# Editing a minibinder against a Halapricum desulfuricans transcriptional regulator

The target is a transcriptional regulator from Halapricum desulfuricans that contains a helix-turn-helix domain, and the sequence used may be one domain of it. The site combines an exposed strand edge with a neighbouring helical surface that is largely nonpolar. The binder has 64 residues. All structures and outcomes here are computed predictions, not measurements.

Target sequence: MSETRPEPAPDRDGQGVDRRPLRIDLEIDVGDACPIVEADGPVLEADLHHMDGVCRSDVVTGGEDVSIEQFEQPMGARCLADVFFEHGCVPHVTGTTDDSLLVTIHPPDRSKIPEIVSCVDELGFPARIDRIVSLDDALFGTDPVLCEFGLLTDKQQEALVLAVRHGYYSQPRETTLAELASELGVGKSAVSHRLQAAESKIIRNHVSKSESEER

Starting design: MKRIEFETEFTKDQKPPLYMLLSLYDKFPELFDDKRIKIKQMLAFRNRKTGKYLVTVDYIEKEQ

The two are predicted to dock like this:
């Protein structure tokens, strides 16, 4: 049989090719640290490669003429592409805006997304999720929200959880800072600061882009 | 790490992260009652076809 039925490898127990039904579009603020944002013309796409301390990029630019430019720069032990690679993703640069790269990845599952964003932030490049697409169920997601509770101290998370349980964020509010403070055994200003810090950490520029385009 | 998923709706009058927490509490209050539970991540996006938000929550149980 020359047409042996293809084995359904993508959904088998870790054998064969991994299925990647999830596509994530990211915007990564690289500032002036990445030569791709300095390309002469609009960037249409780029491929990133890292080999033993050298980062090489083949960049396709548009304008009146399409051209391909190759950039090389020495890198330390780790670059942006390595973060994606370490999380099982191959990054595809699909364009640039100002000082940001537009990157598409296909992570193995949603749990990798917060980890990737955190690692990219640790390199010094704030990342935002622009879009999520699930190819298996034709889901097209917009207005992504990422809440990284792992950035909270234990005390900050404790305060936030208690505030949620007691209706502090309800409309109308069902508790007071004084009541939360009494239960936590701390002063009202300590509770206020913990909640403000927690809110600042979980309510980031990873939410709707409409807030970033204010007049 | 453990995961739960659910759908929810919320209005434009409040910030989506806070509404995701309120919706999580409404649907899974046991996550808020057990001090061993530490929520690590929530990722949500609006399903364009239904207008609802699909929320994925990752958490761990701390050793006590």
């Amino acid at each position: 049989m020359s047409e042996t039925r293809p084995e359904p490898a993508p959904d088998r127990d870790g054998q064969g090719v991994d299925r990647r039904p999830l596509r994530i579009d990211l915007e990564i603020d690289v500032g002036d640290a990445c030569p791709i944002v300095e390309a002469d013309g609009p960037v249409l796409e780029a491929d990133l490669h890292h080999m033993d301390g050298v980062c090489r990029s083949d960049v396709v630019t548009g304008g009146e003429d399409v051209s391909i430019e190759q950039f090389e720069q020495p890198m330390g032990a780790r670059c942006l592409a390595d973060v994606f690679f370490e999380h099982g993703c191959v990054p595809h640069v699909t364009g640039t805006t100002d000082d940001s790269l537009l990157v598409t990845i296909h992570p193995p599952d949603r749990s990798k997304i917060p980890e990737i964003v955190s690692c990219v932030d640790e390199l010094g490049f704030p990342a935002r999720i622009d879009r999520i697409v699930s190819l298996d169920d034709a889901l097209f997601g917009t207005d992504p929200v990422l809440c990284e509770f792992g950035l909270l101290t234990d005390k900050q998370q404790e305060a936030l959880v208690l505030a949620v349980r007691h209706g502090y964020y309800s409309q109308p509010r069902e508790t007071t800072l004084a009541e939360l403070a009494s239960e936590l055994g701390v002063g009202k200003s300590a509770v206020s600061h913990r909640l403000q810090a927690a809110e600042s950490k979980i309510i980031r520029n990873h939410v709707s882009k409409s807030e970033s385009e204010e007049r | 790490m453990k995961r739960i998923e659910f759908e929810t709706e919320f209005t434009k009058d409040q910030k989506p992260p806070l509404y995701m927490l309120l919706s999580l509490y409404d649907k899974f209050p046991e996550l808020f009652d057990d001090k061993r539970i530490k929520i690590k991540q929530m990722l949500a996006f609006r399903n364009r076809k239904t207008g609802k938000y699909l929320v994925t929550v990752d958490y761990i149980e701390k050793e006590q």

Initially, the binder's second strand pairs with the target backbone from Val145 to Gly150. Its two helices cover target Phe149, Leu160, Val161, Val164 and Tyr169, and it forms salt bridges with target Arg110, Asp154 and Arg165.

## Trial 1: Gln14 to Glu, Pro17 to Val, Ile39 to Val, Arg46 to Glu

These edits are predicted to impair binding, so the starting design remains the running best. Loop position 14 makes no lasting contact either way. In the first helix, Val17 keeps target Cys147 and trades Ile203 for Phe149 and Ile202. On the pairing strand, the smaller Val39 still meets target Phe149, and Glu46 gains a backbone hydrogen bond to target Gly141. Binder Phe32 loses target Arg165, but no single cause can be identified.

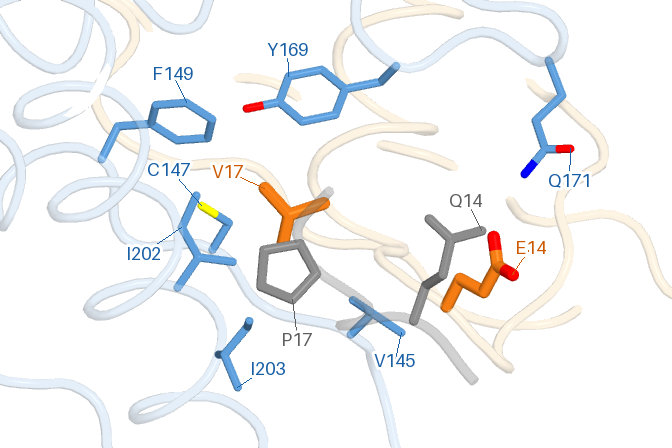
Pro17 to Val and Gln14 to Glu near target Cys147, Phe149, Tyr169 and Ile203, with old side chains gray, new ones orange and target residues blue. Dashes in these pictures mark polar contacts in a single prediction; the text counts only contacts that most of the models share.

## Trial 2: Gln41 to Trp, Met42 to Ile, Ala44 to Trp

This set is predicted to diminish binding and is dropped. All lie on the pairing strand. Trp41 reaches target Val117, Ile129 and Glu148, Ile42 keeps the methionine's contacts, and Trp44 rests against target Val145 and Cys147. However, binder Met20 loses target Val145, and binder Leu43 and Phe45 lose target Ile132. The bulky rings may displace their neighbours.

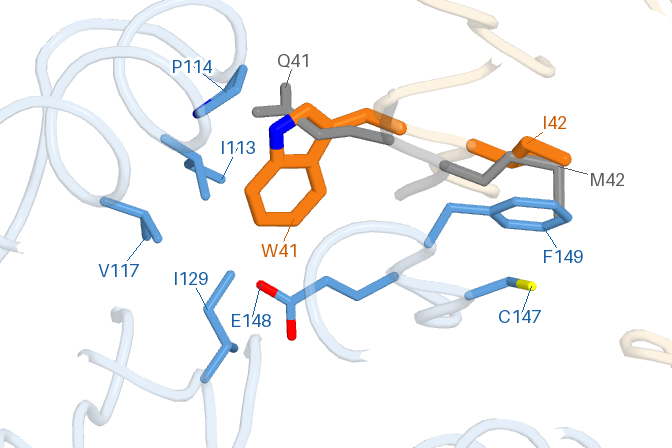
Gln41 to Trp and Met42 to Ile near target Pro114, Val117, Ile129 and Phe149.

## Trial 3: Phe32 to Met, Arg46 to His, Asn47 to Tyr

Predicted binding is essentially unchanged, and the running best stands. In the second helix, Met32 retains target Val161 but loses Val164 and Arg165. His46 stays peripheral, while its strand neighbour Tyr47 leaves target Leu139 to hydrogen-bond with Arg110. Gains and losses may cancel.

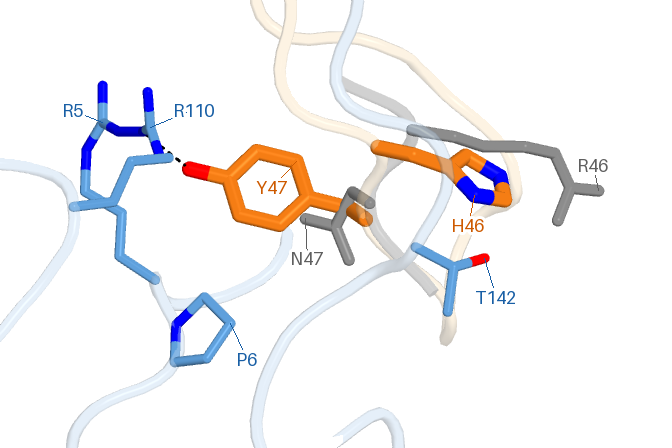
Arg46 to His and Asn47 to Tyr near target Arg110 and Thr142, with the old binder overlaid on the new pose.

## Trial 4: Tyr25 to Asn

This edit is predicted to improve binding and is carried forward. Both side chains lie against target Val164 and Arg165 from the first helix. Binder Asp33, already salt-bridged to that arginine, now also nestles against it. A smaller polar residue may leave more room for this charged pair.

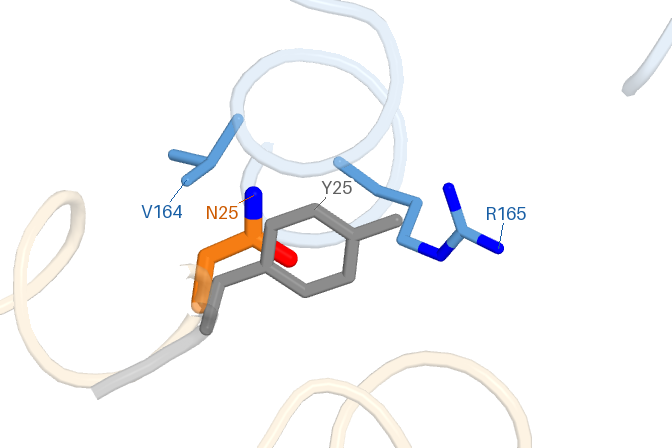
Tyr25 to Asn beside target Val164 and Arg165.

## Trial 5: Asn25 to Tyr, Ile39 to Leu, Gln41 to Arg, Phe45 to Leu

The combination is predicted to be harmless but brings no gain, so it is not kept. With Tyr25 back, binder Asp33 loses its closer fit against target Arg165. On the strand, Leu39 preserves the isoleucine's contacts, and Leu45 keeps target Pro144 while changing its other partners. Arg41 leaves target Pro114 and forms salt bridges with Asp121 and Glu148, which might offset the tyrosine's return.

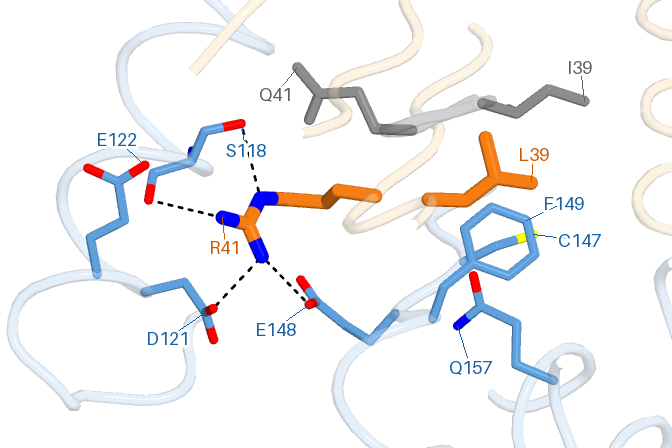
Gln41 to Arg and Ile39 to Leu near target Asp121, Glu148, Phe149 and Gln157.

## Trial 6: Met42 to Trp, Arg46 to Tyr, Asn47 to Ile

Predicted binding is sharply reduced, and the edits are discarded. In the running best, these strand residues meet target Cys147 and Phe149 (Met42), Gly141 (Arg46) and Leu139 (Asn47). The variant cannot be placed reliably, so its contacts are unknown. Tryptophan may be too large for position 42, though the other edits could contribute.

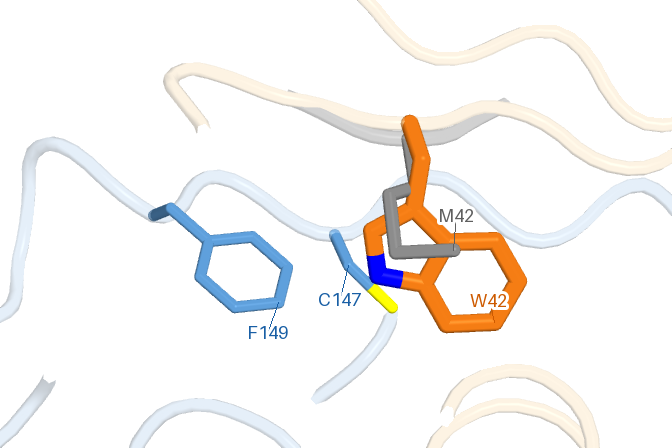
Met42 to Trp beside target Cys147 and Phe149, with the variant overlaid on the earlier design's pose.

## Trial 7: Pro16 to Ala, Leu21 to Phe, Phe45 to Ser

Together these are predicted to weaken binding greatly and are set aside. In the first helix, Ala16 only grazes target Val145, which the proline covered, while Phe21 adds target Val161 to the leucine's partners. On the strand, Ser45 gives up target Arg110, Ile132, Gly141 and Pro144 for Phe140 alone. Lost nonpolar coverage is a plausible cause, as is crowding by Phe21.

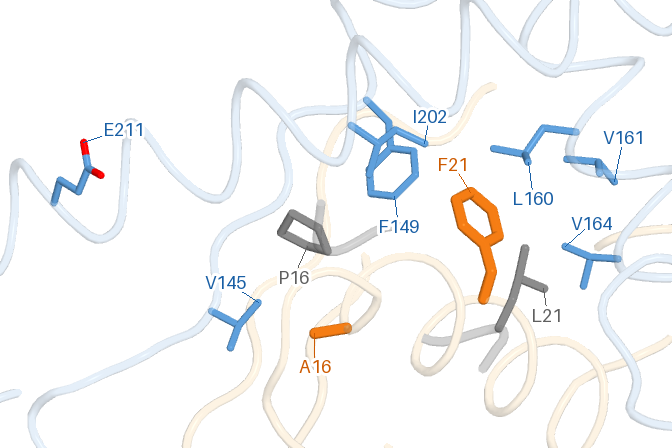
Leu21 to Phe and Pro16 to Ala near target Val145, Phe149, Leu160 and Val164.

## Trial 8: Arg3 to Phe

This edit is predicted to be very harmful, and Arg3 stays. On the first strand, the arginine merely brushes target Ser111, and phenylalanine finds no stable partner. The binder moves, with its Lys15 losing target Ile203 and its Gln41 losing target Pro114. The contacts at position 3 do not explain so large an effect.

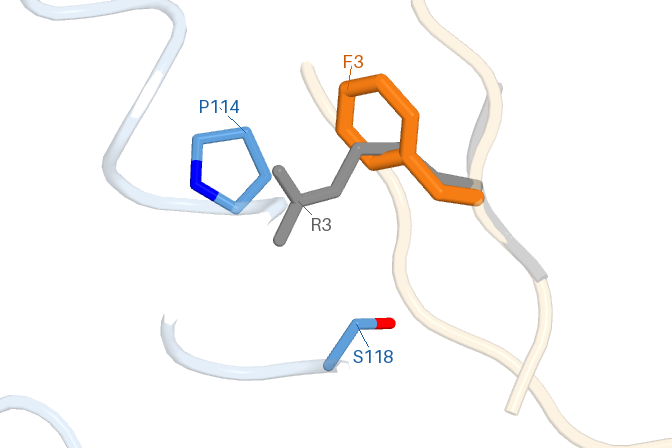
Arg3 to Phe near target Pro114 and Ser118, with the old binder overlaid on the new pose.

## Trial 9: Ile39 to Ser, Phe45 to Tyr, Arg48 to Glu, Leu54 to Val

These edits are predicted to impair binding severely, and none is kept. Previously, strand residues Ile39 and Phe45 covered target Phe149 and Pro144 respectively, loop residue Arg48 met target Phe140, and third-strand Leu54 met target Arg110. No dependable arrangement emerges for the variant. Placing serine against an aromatic surface may be costly, but it is not tested alone.

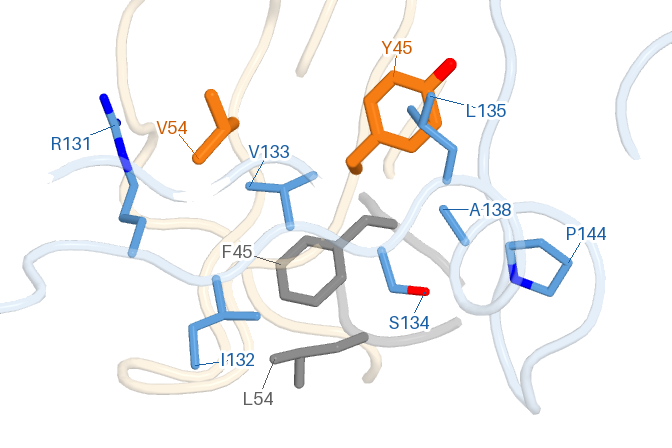
Phe45 to Tyr and Leu54 to Val near target Arg131, Ile132, Leu135 and Pro144.

## Trial 10: Phe32 to Met, Lys38 to Arg, Gln41 to Arg, Arg46 to Phe

This set is predicted to boost binding and becomes the running best. Helical Met32 keeps the phenylalanine's partners. On the strand, Arg38 preserves the salt bridge to target Asp154 and adds hydrogen bonds to the backbone of target Phe149 and Leu152. Arg41 exchanges target Pro114 for a salt bridge with Glu148 and a hydrogen bond to the Ala127 backbone. Phe46 trades a backbone bond to target Gly141 for contact with Thr142. Arginine can donate several hydrogen bonds at once, which may suit this acidic edge, but no edit can be credited individually.

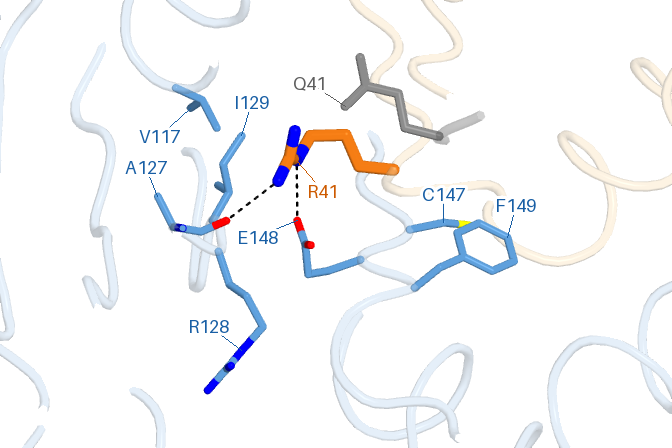
Gln41 to Arg near target Ala127, Ile129 and Glu148.

## Trial 11: Met42 to Ser

The edit is predicted to weaken binding, so Met42 is retained. Serine keeps the strand's backbone bond to target Cys147 but no longer reaches Phe149. Binder Pro17 also loses target Val145, Ile203 and His206. Backbone pairing apparently needs the support of a nonpolar side chain here.

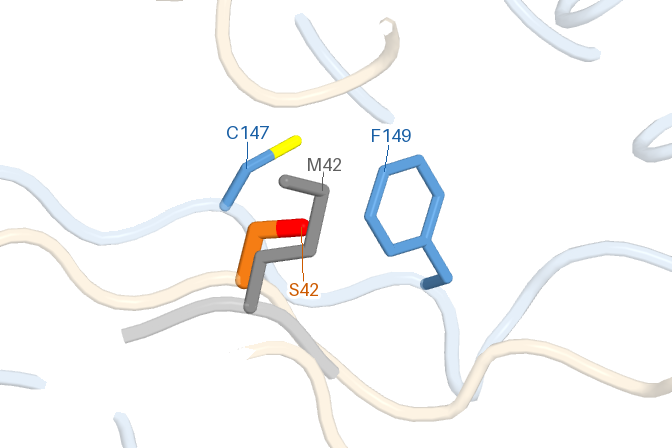
Met42 to Ser beside target Cys147 and Phe149.

## Trial 12: Leu18 to Ile, Leu22 to Met, Lys40 to Leu

Predicted binding is improved, and all three edits are carried forward. In the first helix, Ile18 keeps target Tyr169, while Met22 settles against target Val164 and Tyr169, which leucine only skimmed. On the strand, Leu40 meets target Leu44 and extends the backbone pairing from target Phe149 to Gly150. The binder repositions, bringing its Arg3 into a salt bridge with target Asp25 but also near target Arg23 and Arg131, which share its charge. Added nonpolar contact may underlie the gain.

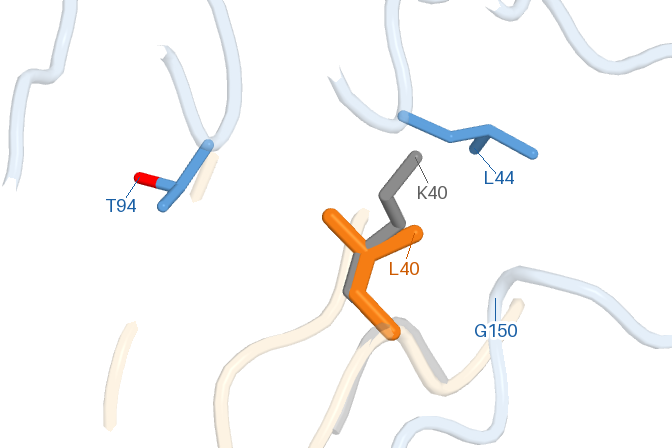
Lys40 to Leu near target Leu44, Thr94 and Gly150, with the old binder overlaid on the new pose.

## Trial 13: Phe46 to Arg

Predicted binding is about the same, and Phe46 stays. Both strand side chains make only glancing contact with the target loop around Leu139. Binder Leu40 loses target Leu44 without evident cost. This result suggests that position 46 contributed little to the gain in trial 10.

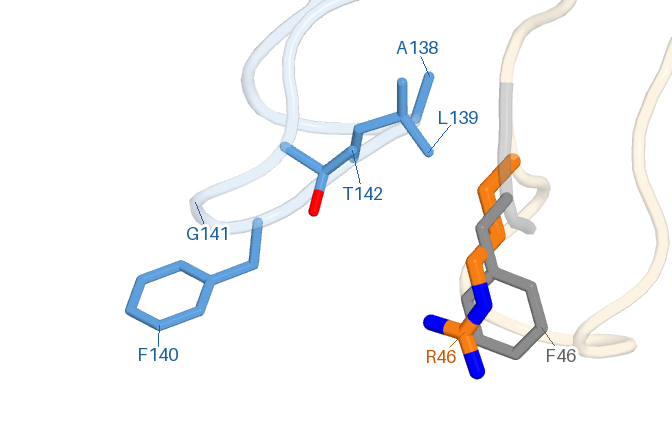
Phe46 to Arg beside the target loop from Ala138 to Thr142.

## Trial 14: Phe45 to Leu

This edit is predicted to be harmless, leaving the running best in place. The strand's phenylalanine touches target Val133, Leu135, Phe140 and Pro144, whereas leucine keeps only Pro144. Binder Arg3 loses both its salt bridge and its like-charged neighbours. An aromatic ring therefore seems unnecessary at position 45.

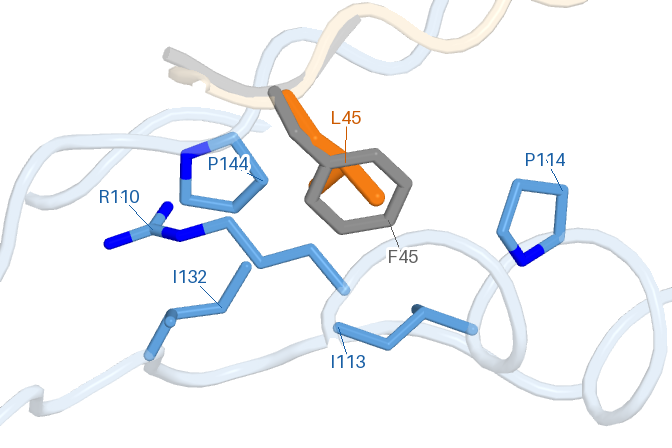
Phe45 to Leu near target Ile113, Ile132 and Pro144, with the old binder overlaid on the new pose.

## Trial 15: Leu40 to Lys

This reversal is predicted to diminish binding and is not kept. Lysine retains the backbone bond to target Phe149 but loses Gly150 and Leu44, and the binder changes position. This isolates leucine as a contributor to the predicted gain in trial 12. Since trial 13 loses the target Leu44 contact without penalty, the longer strand pairing or the overall placement may matter more.

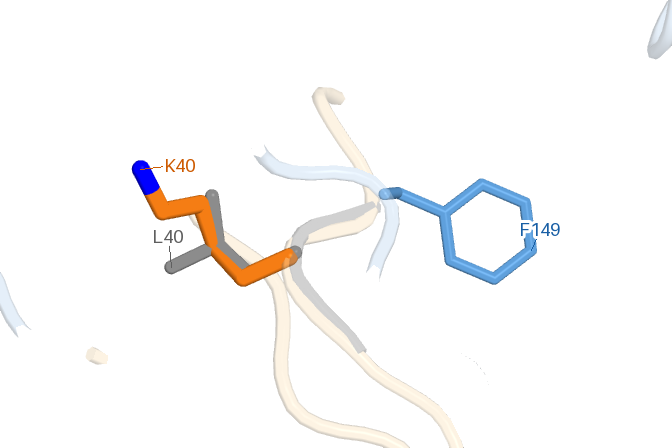
Leu40 to Lys beside target Phe149, with the old binder overlaid on the new pose.

## The final design

The overall best is the design from trial 12. It carries Ile18, Met22, Asn25, Met32, Arg38, Leu40, Arg41 and Phe46. Its interface is modelled with confidence, and its predicted binding is far stronger than that of the start.

Final design: MKRIEFETEFTKDQKPPIYMLMSLNDKFPELMDDKRIRILRMLAFFNRKTGKYLVTVDYIEKEQ

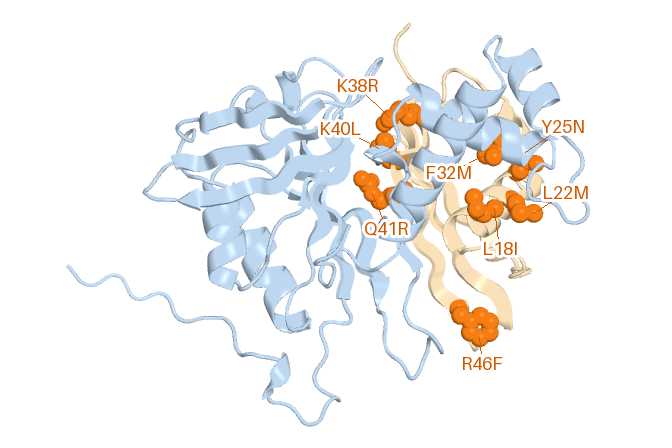
The whole final complex, with the target pale blue, the binder pale orange and side chains that differ from the start as orange spheres.

## What this target wants from a binder

The predictions favor a strand that pairs, through binder positions 40, 42 and 44, with the target backbone from Val145 to Gly150. They prefer leucine to lysine at 40 and methionine to serine at 42. Position 39 accepts isoleucine or leucine against target Phe149, and position 45 accepts phenylalanine or leucine, while 46 is permissive. Arginines at 38 and 41 complement target Asp154 and Glu148, although their separate contributions are unresolved.

On the helical face, the favored design uses nonpolar side chains at binder positions 17, 18, 20, 21, 22 and 32 to cover target Cys147, Phe149, Leu160, Val161, Val164 and Tyr169. Asn25 and Asp33 sit beside target Arg165.

The clearest edits to avoid, each predicted to be harmful alone, are Arg3 to Phe, Met42 to Ser and Leu40 to Lys. Tryptophan along the pairing strand, serine at 39 or 45 and phenylalanine at 21 are also suspect, though each appears only alongside other edits.